Mutating a nanobody against a DUF1508 domain-containing protein

The target was a DUF1508 domain-containing protein from Mycobacteriaceae.

Target sequence: MRLKGAKHVDYAMKCNKWYKLRPGDYTFTTWVGDDQLTYRVVRQQDGWLLSRKVAGAGLLILGAPAKTLSEAQAVAEADAEVGL

Starting nanobody, numbered sequentially along the chain like the target: QVQLVESGGGSVQAGGSLRLSCAASGSTSRIFIVGWFRQAPGKEREGVAALLPKVGTTYYADSVKGRFTVSLDNAKNTVYLQMNSLKPEDTALYYCAAGRPLQGPWFEPEGYKYWGQGTQVTVSA

Predicted complex (target, then binder):
Amino acid sequence: MRLKGAKHVDYAMKCNKWYKLRPGDYTFTTWVGDDQLTYRVVRQQDGWLLSRKVAGAGLLILGAPAKTLSEAQAVAEADAEVGL
Amino acid sequence: QVQLVESGGGSVQAGGSLRLSCAASGSTSRIFIVGWFRQAPGKEREGVAALLPKVGTTYYADSVKGRFTVSLDNAKNTVYLQMNSLKPEDTALYYCAAGRPLQGPWFEPEGYKYWGQGTQVTVSA
């Protein structure tokens, strides 16, 4: 939520690539070269669990559950920026 | 290929401060995480602090929260560990490491491919 008054700035700052599937369940898909990477952040009892799926490979849990959604998303974005 | 060189270790009395440096060279743009680890004689190596260079997120072991701060100077490709309110229990050989621990906690040494030589920190009562 961000809102009101700051709409023009918000649209520029909203390069948010994350899609909300449902409350507590977010996904972000990107490509590194020819590989499609899909990240998912899911709220659990002890935090936000981040996973990554690369097409043709199994699901990988990245780190321990994060304390906040933003932290888990930052980890995913850092992982994608480094590349496979 | 990443090379890491620690510096800044030394002796200090309890309550004092030291700042460690970890200078990185080589393929540094591909570093996912930089971690600081320490090992006291007769003990297992343990994670102390970590930083994700691409986004600036930091992590700390419970034993050092509020006393240690990890930071990055991108222009110098150098990660710092500022250690304040030092205790005798902080005495150890301190290492910086870089890697991509894709499974398990950020403080598992097995996930770090590159390691520095270590710098000694000694805290006297």

All structures and changes in binding were computed, and none was checked by measurement.

Relative to the starting template, L to N at position 52 with G to A at position 104 probably bound worse. Binder L52 in CDR2 had rested on target V75, while G104 in CDR3 had grazed target G63 and A64. The mutant could not be placed reliably, so neither mutation could be singled out.

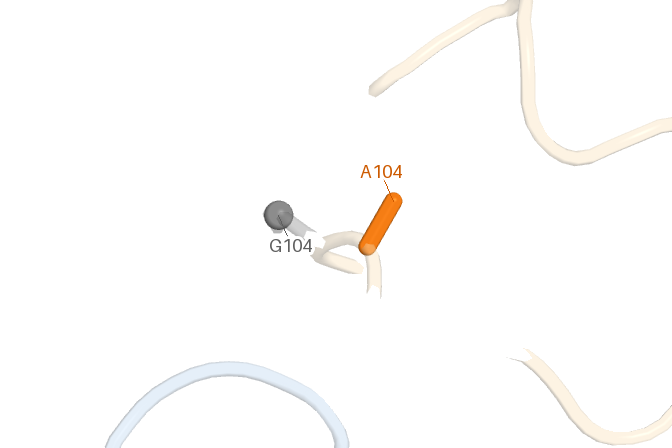
G to A at position 104, with the old residue gray and the new orange; target residues, blue elsewhere, are too distant to be drawn. Only one of the repeated predictions is pictured each time, with dashes for its possible hydrogen bonds; the text follows the consensus of the predictions, so the two can differ.

Taken alone, P to K at position 101 may well have tightened binding, and this mutant became the template. The CDR3 proline had made no steady contact. In a shifted pose, lysine formed a salt bridge with target D79, hydrogen-bonded to the D79 and G83 backbones and lay against L84, apparently outweighing the like charge of target R52 nearby. Binder L102 and G104 gained backbone hydrogen bonds, while binder R30 and K54 lost some contacts.

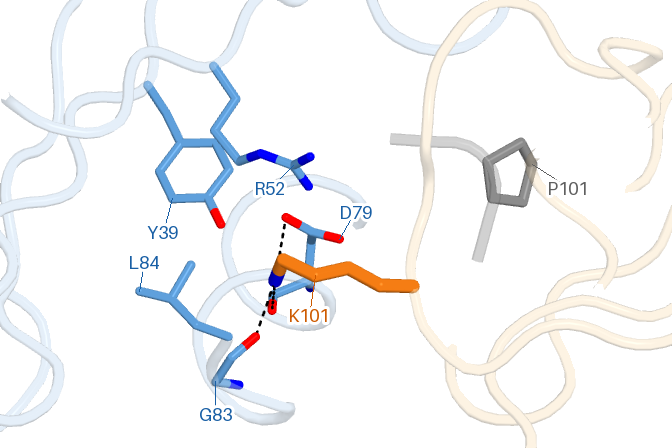
P to K at position 101, with target Y39, R52, D79, G83 and L84.

F to Y at position 32 was flagged as probably far looser than the template. The CDR1 phenylalanine had covered A78, D79 and V82 on the target helix. Tyrosine gave no dependable pose, perhaps because its extra hydroxyl found no room.

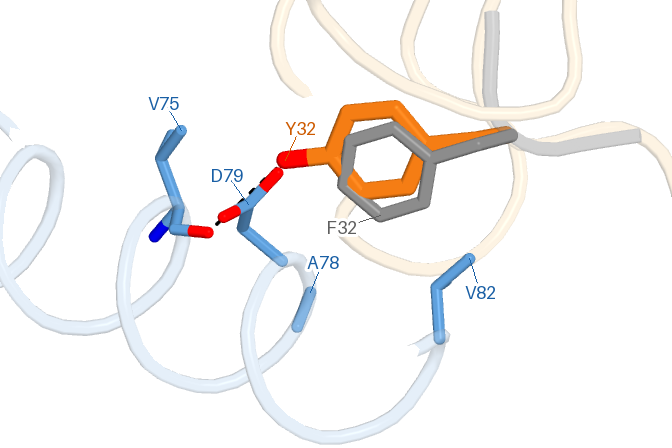
F to Y at position 32, with target V75, A78, D79 and V82.

Introduced into CDR2, K to Y at position 54 was a large predicted setback. Lysine had formed a salt bridge with target E81, which a neutral ring cannot replace. That may explain the loss, though the mutant's placement was uncertain.

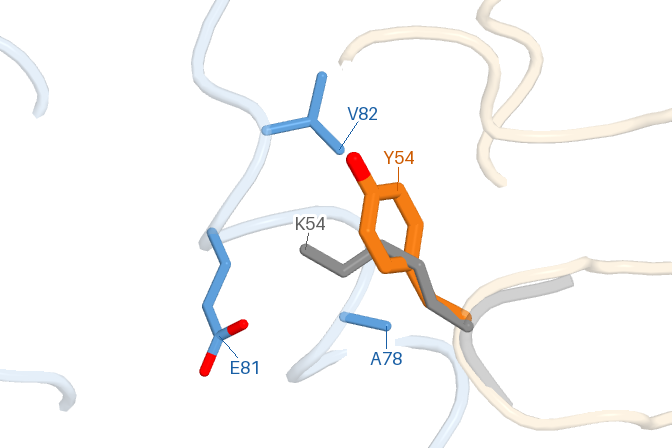
K to Y at position 54, with target A78, E81 and V82.

Relative to the template, K to L at position 101 with Q to F at position 103 probably bound far worse. No trustworthy complex emerged. Binder Q103 had only brushed target R52 and L60, so losing the lysine's bonds to target D79 and G83 seemed the likelier cause, although the mutations were not separated.

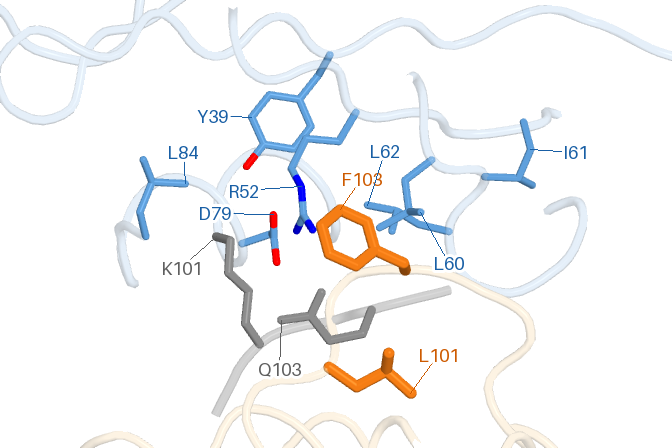
K to L at position 101 and Q to F at position 103, with target R52, L60, D79 and L84.

Taken together, L to S at position 52 and L to I at position 102 may well have weakened binding greatly. Binder L52 had touched target V75, and L102 had leaned on target L62 while its backbone bonded to target R52 and D79. The new pose was unresolved. Lost hydrophobic contact, isoleucine's branch near the backbone, or both could have been responsible.

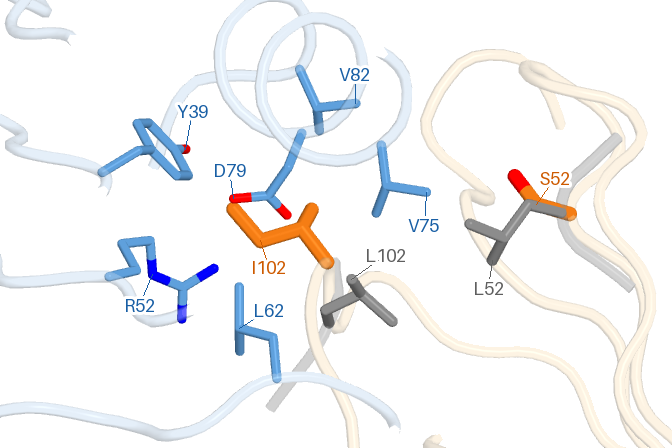
L to S at position 52 and L to I at position 102, with target R52, L62, V75 and D79.

G to S at position 104 was flagged as probably much looser than the template. Glycine had made a backbone-to-backbone hydrogen bond with target G63, and serine left the binder without a convincing position. This part of CDR3 may need glycine's small size or unusual backbone angles.

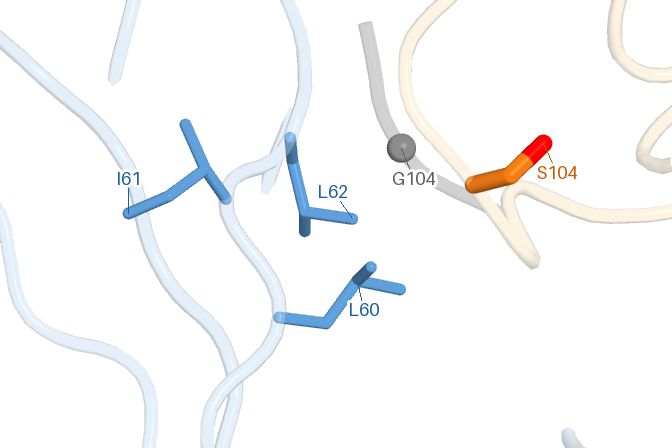
G to S at position 104, with target L60, I61 and L62.

Introduced into CDR3, P to M at position 105 was predicted to be neutral, and was not kept. Proline had skimmed target I61 and G63, whereas methionine settled against G63. Binder Y59 traded its contact with target A64 for a hydrogen bond to E71. These changes brought no evident net benefit.

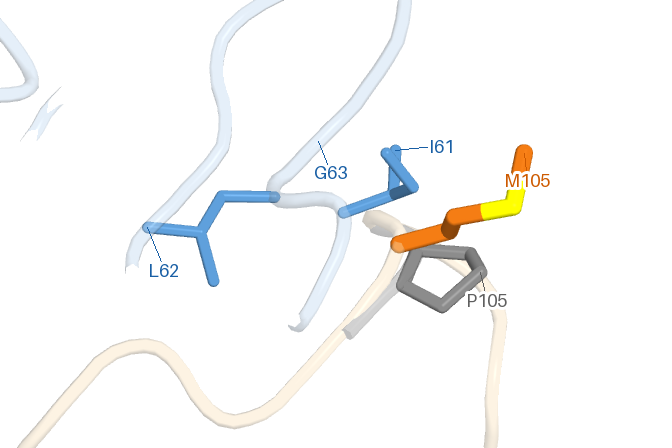
P to M at position 105, with target I61, L62 and G63.

Relative to the template, L to Y at position 52 probably bound far worse. Leucine had fitted against target V75, and the mutant could not be modelled with confidence. The larger, stiffer ring may have been too bulky beside the helix.

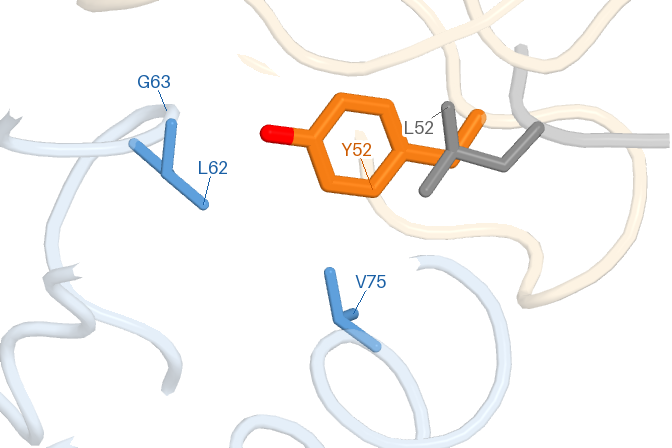
L to Y at position 52, with target L62, G63 and V75.

Taken alone, P to L at position 105 may well have strengthened binding, and it was carried forward. Leucine made hydrophobic contact with target I61, and binder W106 gained a backbone hydrogen bond with target G63. Binder Y59 switched partners just as it had with methionine, so the I61 contact and the backbone bond seemed the better explanations.

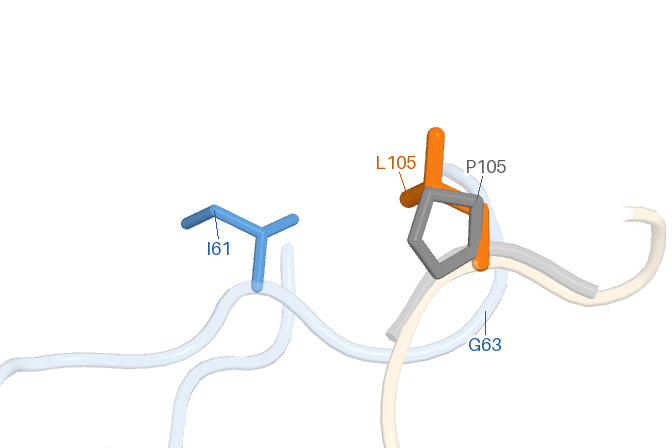
P to L at position 105, with target I61 and G63.

F to L at position 32 with W to Y at position 106 was flagged as probably tighter, and both entered the template. Leucine retained target A78 and D79 but gave up V82. Tyrosine preserved tryptophan's backbone bond and its contacts with target G63 and A64, while binder V55 gained target A74. Smaller side chains may have allowed a closer fit, but neither mutation could be credited alone.

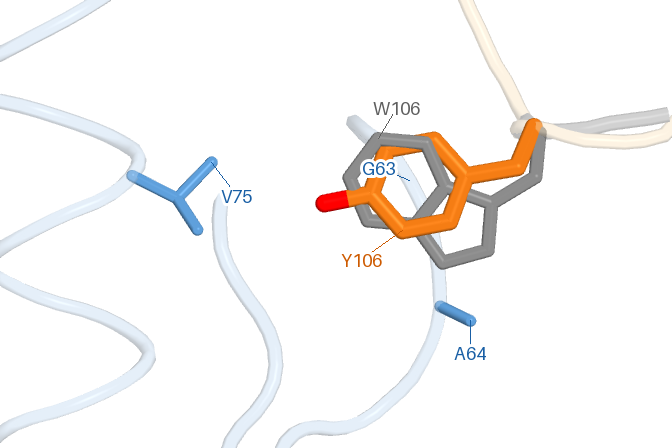
W to Y at position 106, with target G63, A64 and V75.

Introduced together, L to R at position 52 and L to H at position 105 were a major setback for predicted binding. The leucines had met target V75 and I61, respectively. Charged or polar replacements would plausibly suit those hydrophobic partners poorly, but there was no reliable structure to show which mattered.

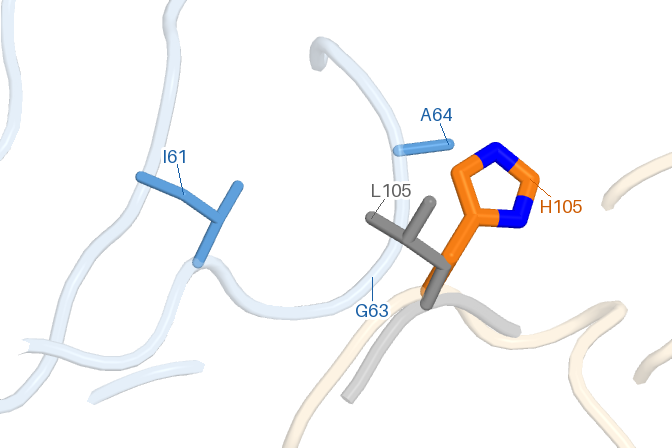
L to H at position 105, with target I61, G63 and A64.

Relative to the template, R to Y at position 100 probably bound about the same, and arginine stayed. This CDR3 residue had hydrogen-bonded to the backbones of target V82 and L84, whereas tyrosine hardly reached V82. Those bonds apparently contributed little overall.

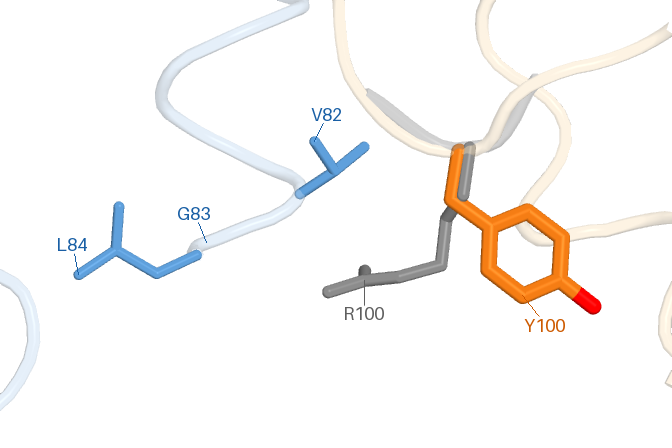
R to Y at position 100, with target V82, G83 and L84.

Taken alone, Y to I at position 106 may well have made binding far weaker. Isoleucine kept the backbone bond and contact with target G63 but lost A64. Binder V55 also lost target V75, and binder Y59 its hydrogen bond to target E71. A broad aromatic ring here may have helped seat CDR2 as well.

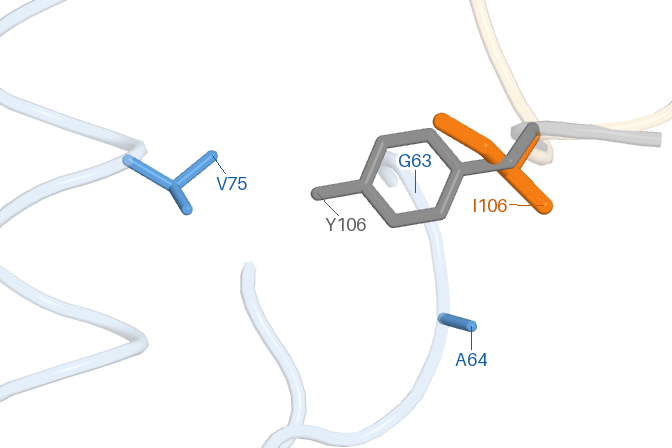
Y to I at position 106, with target G63, A64 and V75.

K to V at position 101 was flagged as probably far looser than the template. Short, uncharged valine could reproduce neither lysine's salt bridge to target D79 nor its hydrogen bonds to the D79 and G83 backbones. No credible pose was found, consistent with lysine acting as an anchor.

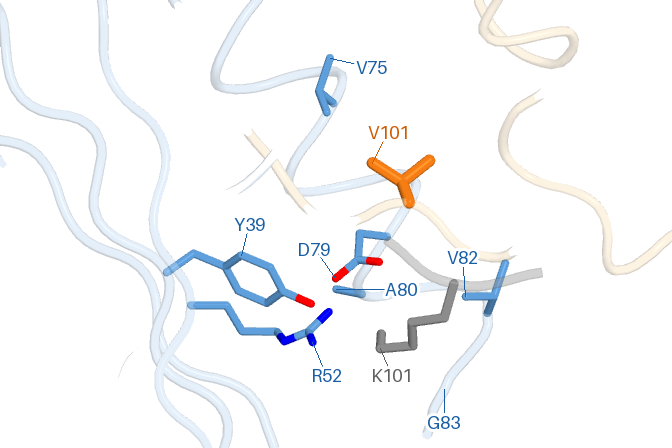
K to V at position 101, with target Y39, R52, D79, V82 and G83.

Introduced into CDR2, Y to N at position 59 was a predicted improvement and joined the template. Tyrosine had hydrogen-bonded to target E71, while asparagine only lightly touched target A64 and P65. Binder T57 took over the bond to E71, and binder K101 lost contact with target V82. The gain may have been indirect, since asparagine's own contacts did not explain it.

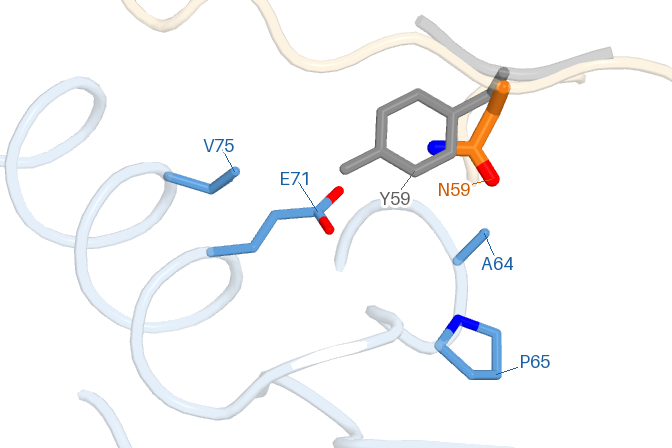
Y to N at position 59, with target A64, P65, E71 and V75.

Relative to the template, L to K at position 32 with Y to Q at position 106 probably bound much worse. Leucine had lain on target A78 and D79, and tyrosine on target G63 and A64. Flexible polar chains may have covered these surfaces poorly, but the pose was uncertain and the two effects were inseparable.

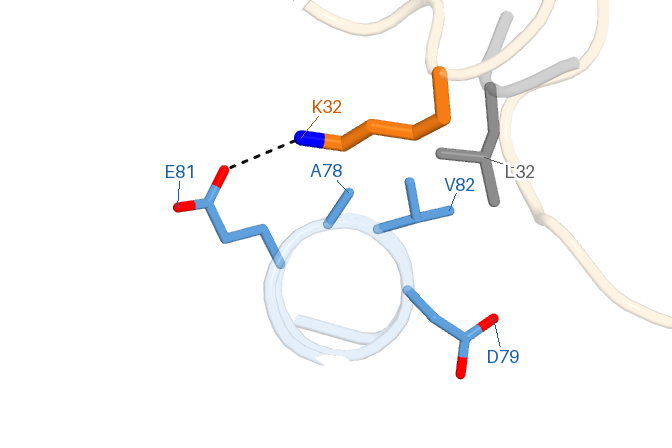
L to K at position 32, with target A78, D79, E81 and V82.

Taken together, V to Y at position 55 and L to I at position 105 may well have loosened binding sharply. Valine had nestled against target A74 and V75, and leucine against target I61. No clear binding arrangement emerged, leaving crowding at the helix and altered branching at the loop both possible.

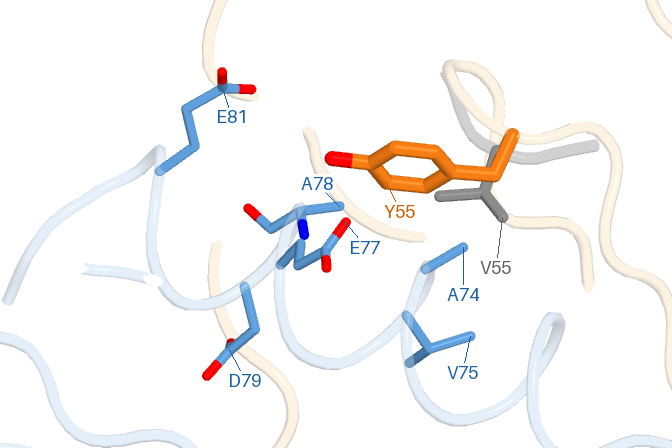
V to Y at position 55, with target A74, V75, E77 and A78.

The best design carried F to L at position 32, Y to N at position 59, P to K at position 101, P to L at position 105 and W to Y at position 106. It was predicted to bind far better than the start, with a confidently modelled interface.

Final sequence: QVQLVESGGGSVQAGGSLRLSCAASGSTSRILIVGWFRQAPGKEREGVAALLPKVGTTNYADSVKGRFTVSLDNAKNTVYLQMNSLKPEDTALYYCAAGRKLQGLYFEPEGYKYWGQGTQVTVSA

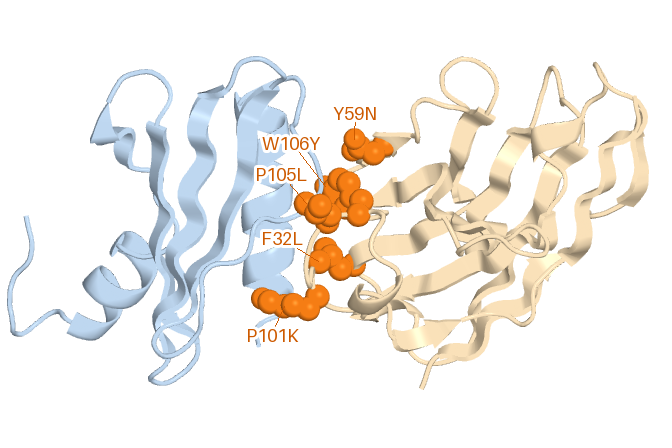
The final complex, with the target pale blue, the binder pale orange and the side chains that differ from the start as orange spheres.

Against this target, the predictions favored a CDR3 that joined the helix to the loop around target G63. That meant lysine at binder position 101 for target D79 and G83, leucines at 102 and 105 for target L62 and I61, and glycine at 104 and an aromatic residue at 106, both bonding through their backbones to target G63. Along the helix, they favored modest hydrophobic side chains at binder positions 32, 52 and 55, facing target A74, V75 and A78, with asparagine at binder position 59 and binder T57 bonding to target E71. Binder position 100 tolerated tyrosine. The predictions disfavored tyrosine at binder positions 32, 52 or 54, valine at 101, serine at 104 and isoleucine at 106. Polar replacements for the contacting leucines also fared poorly, though that evidence came mostly from paired mutations.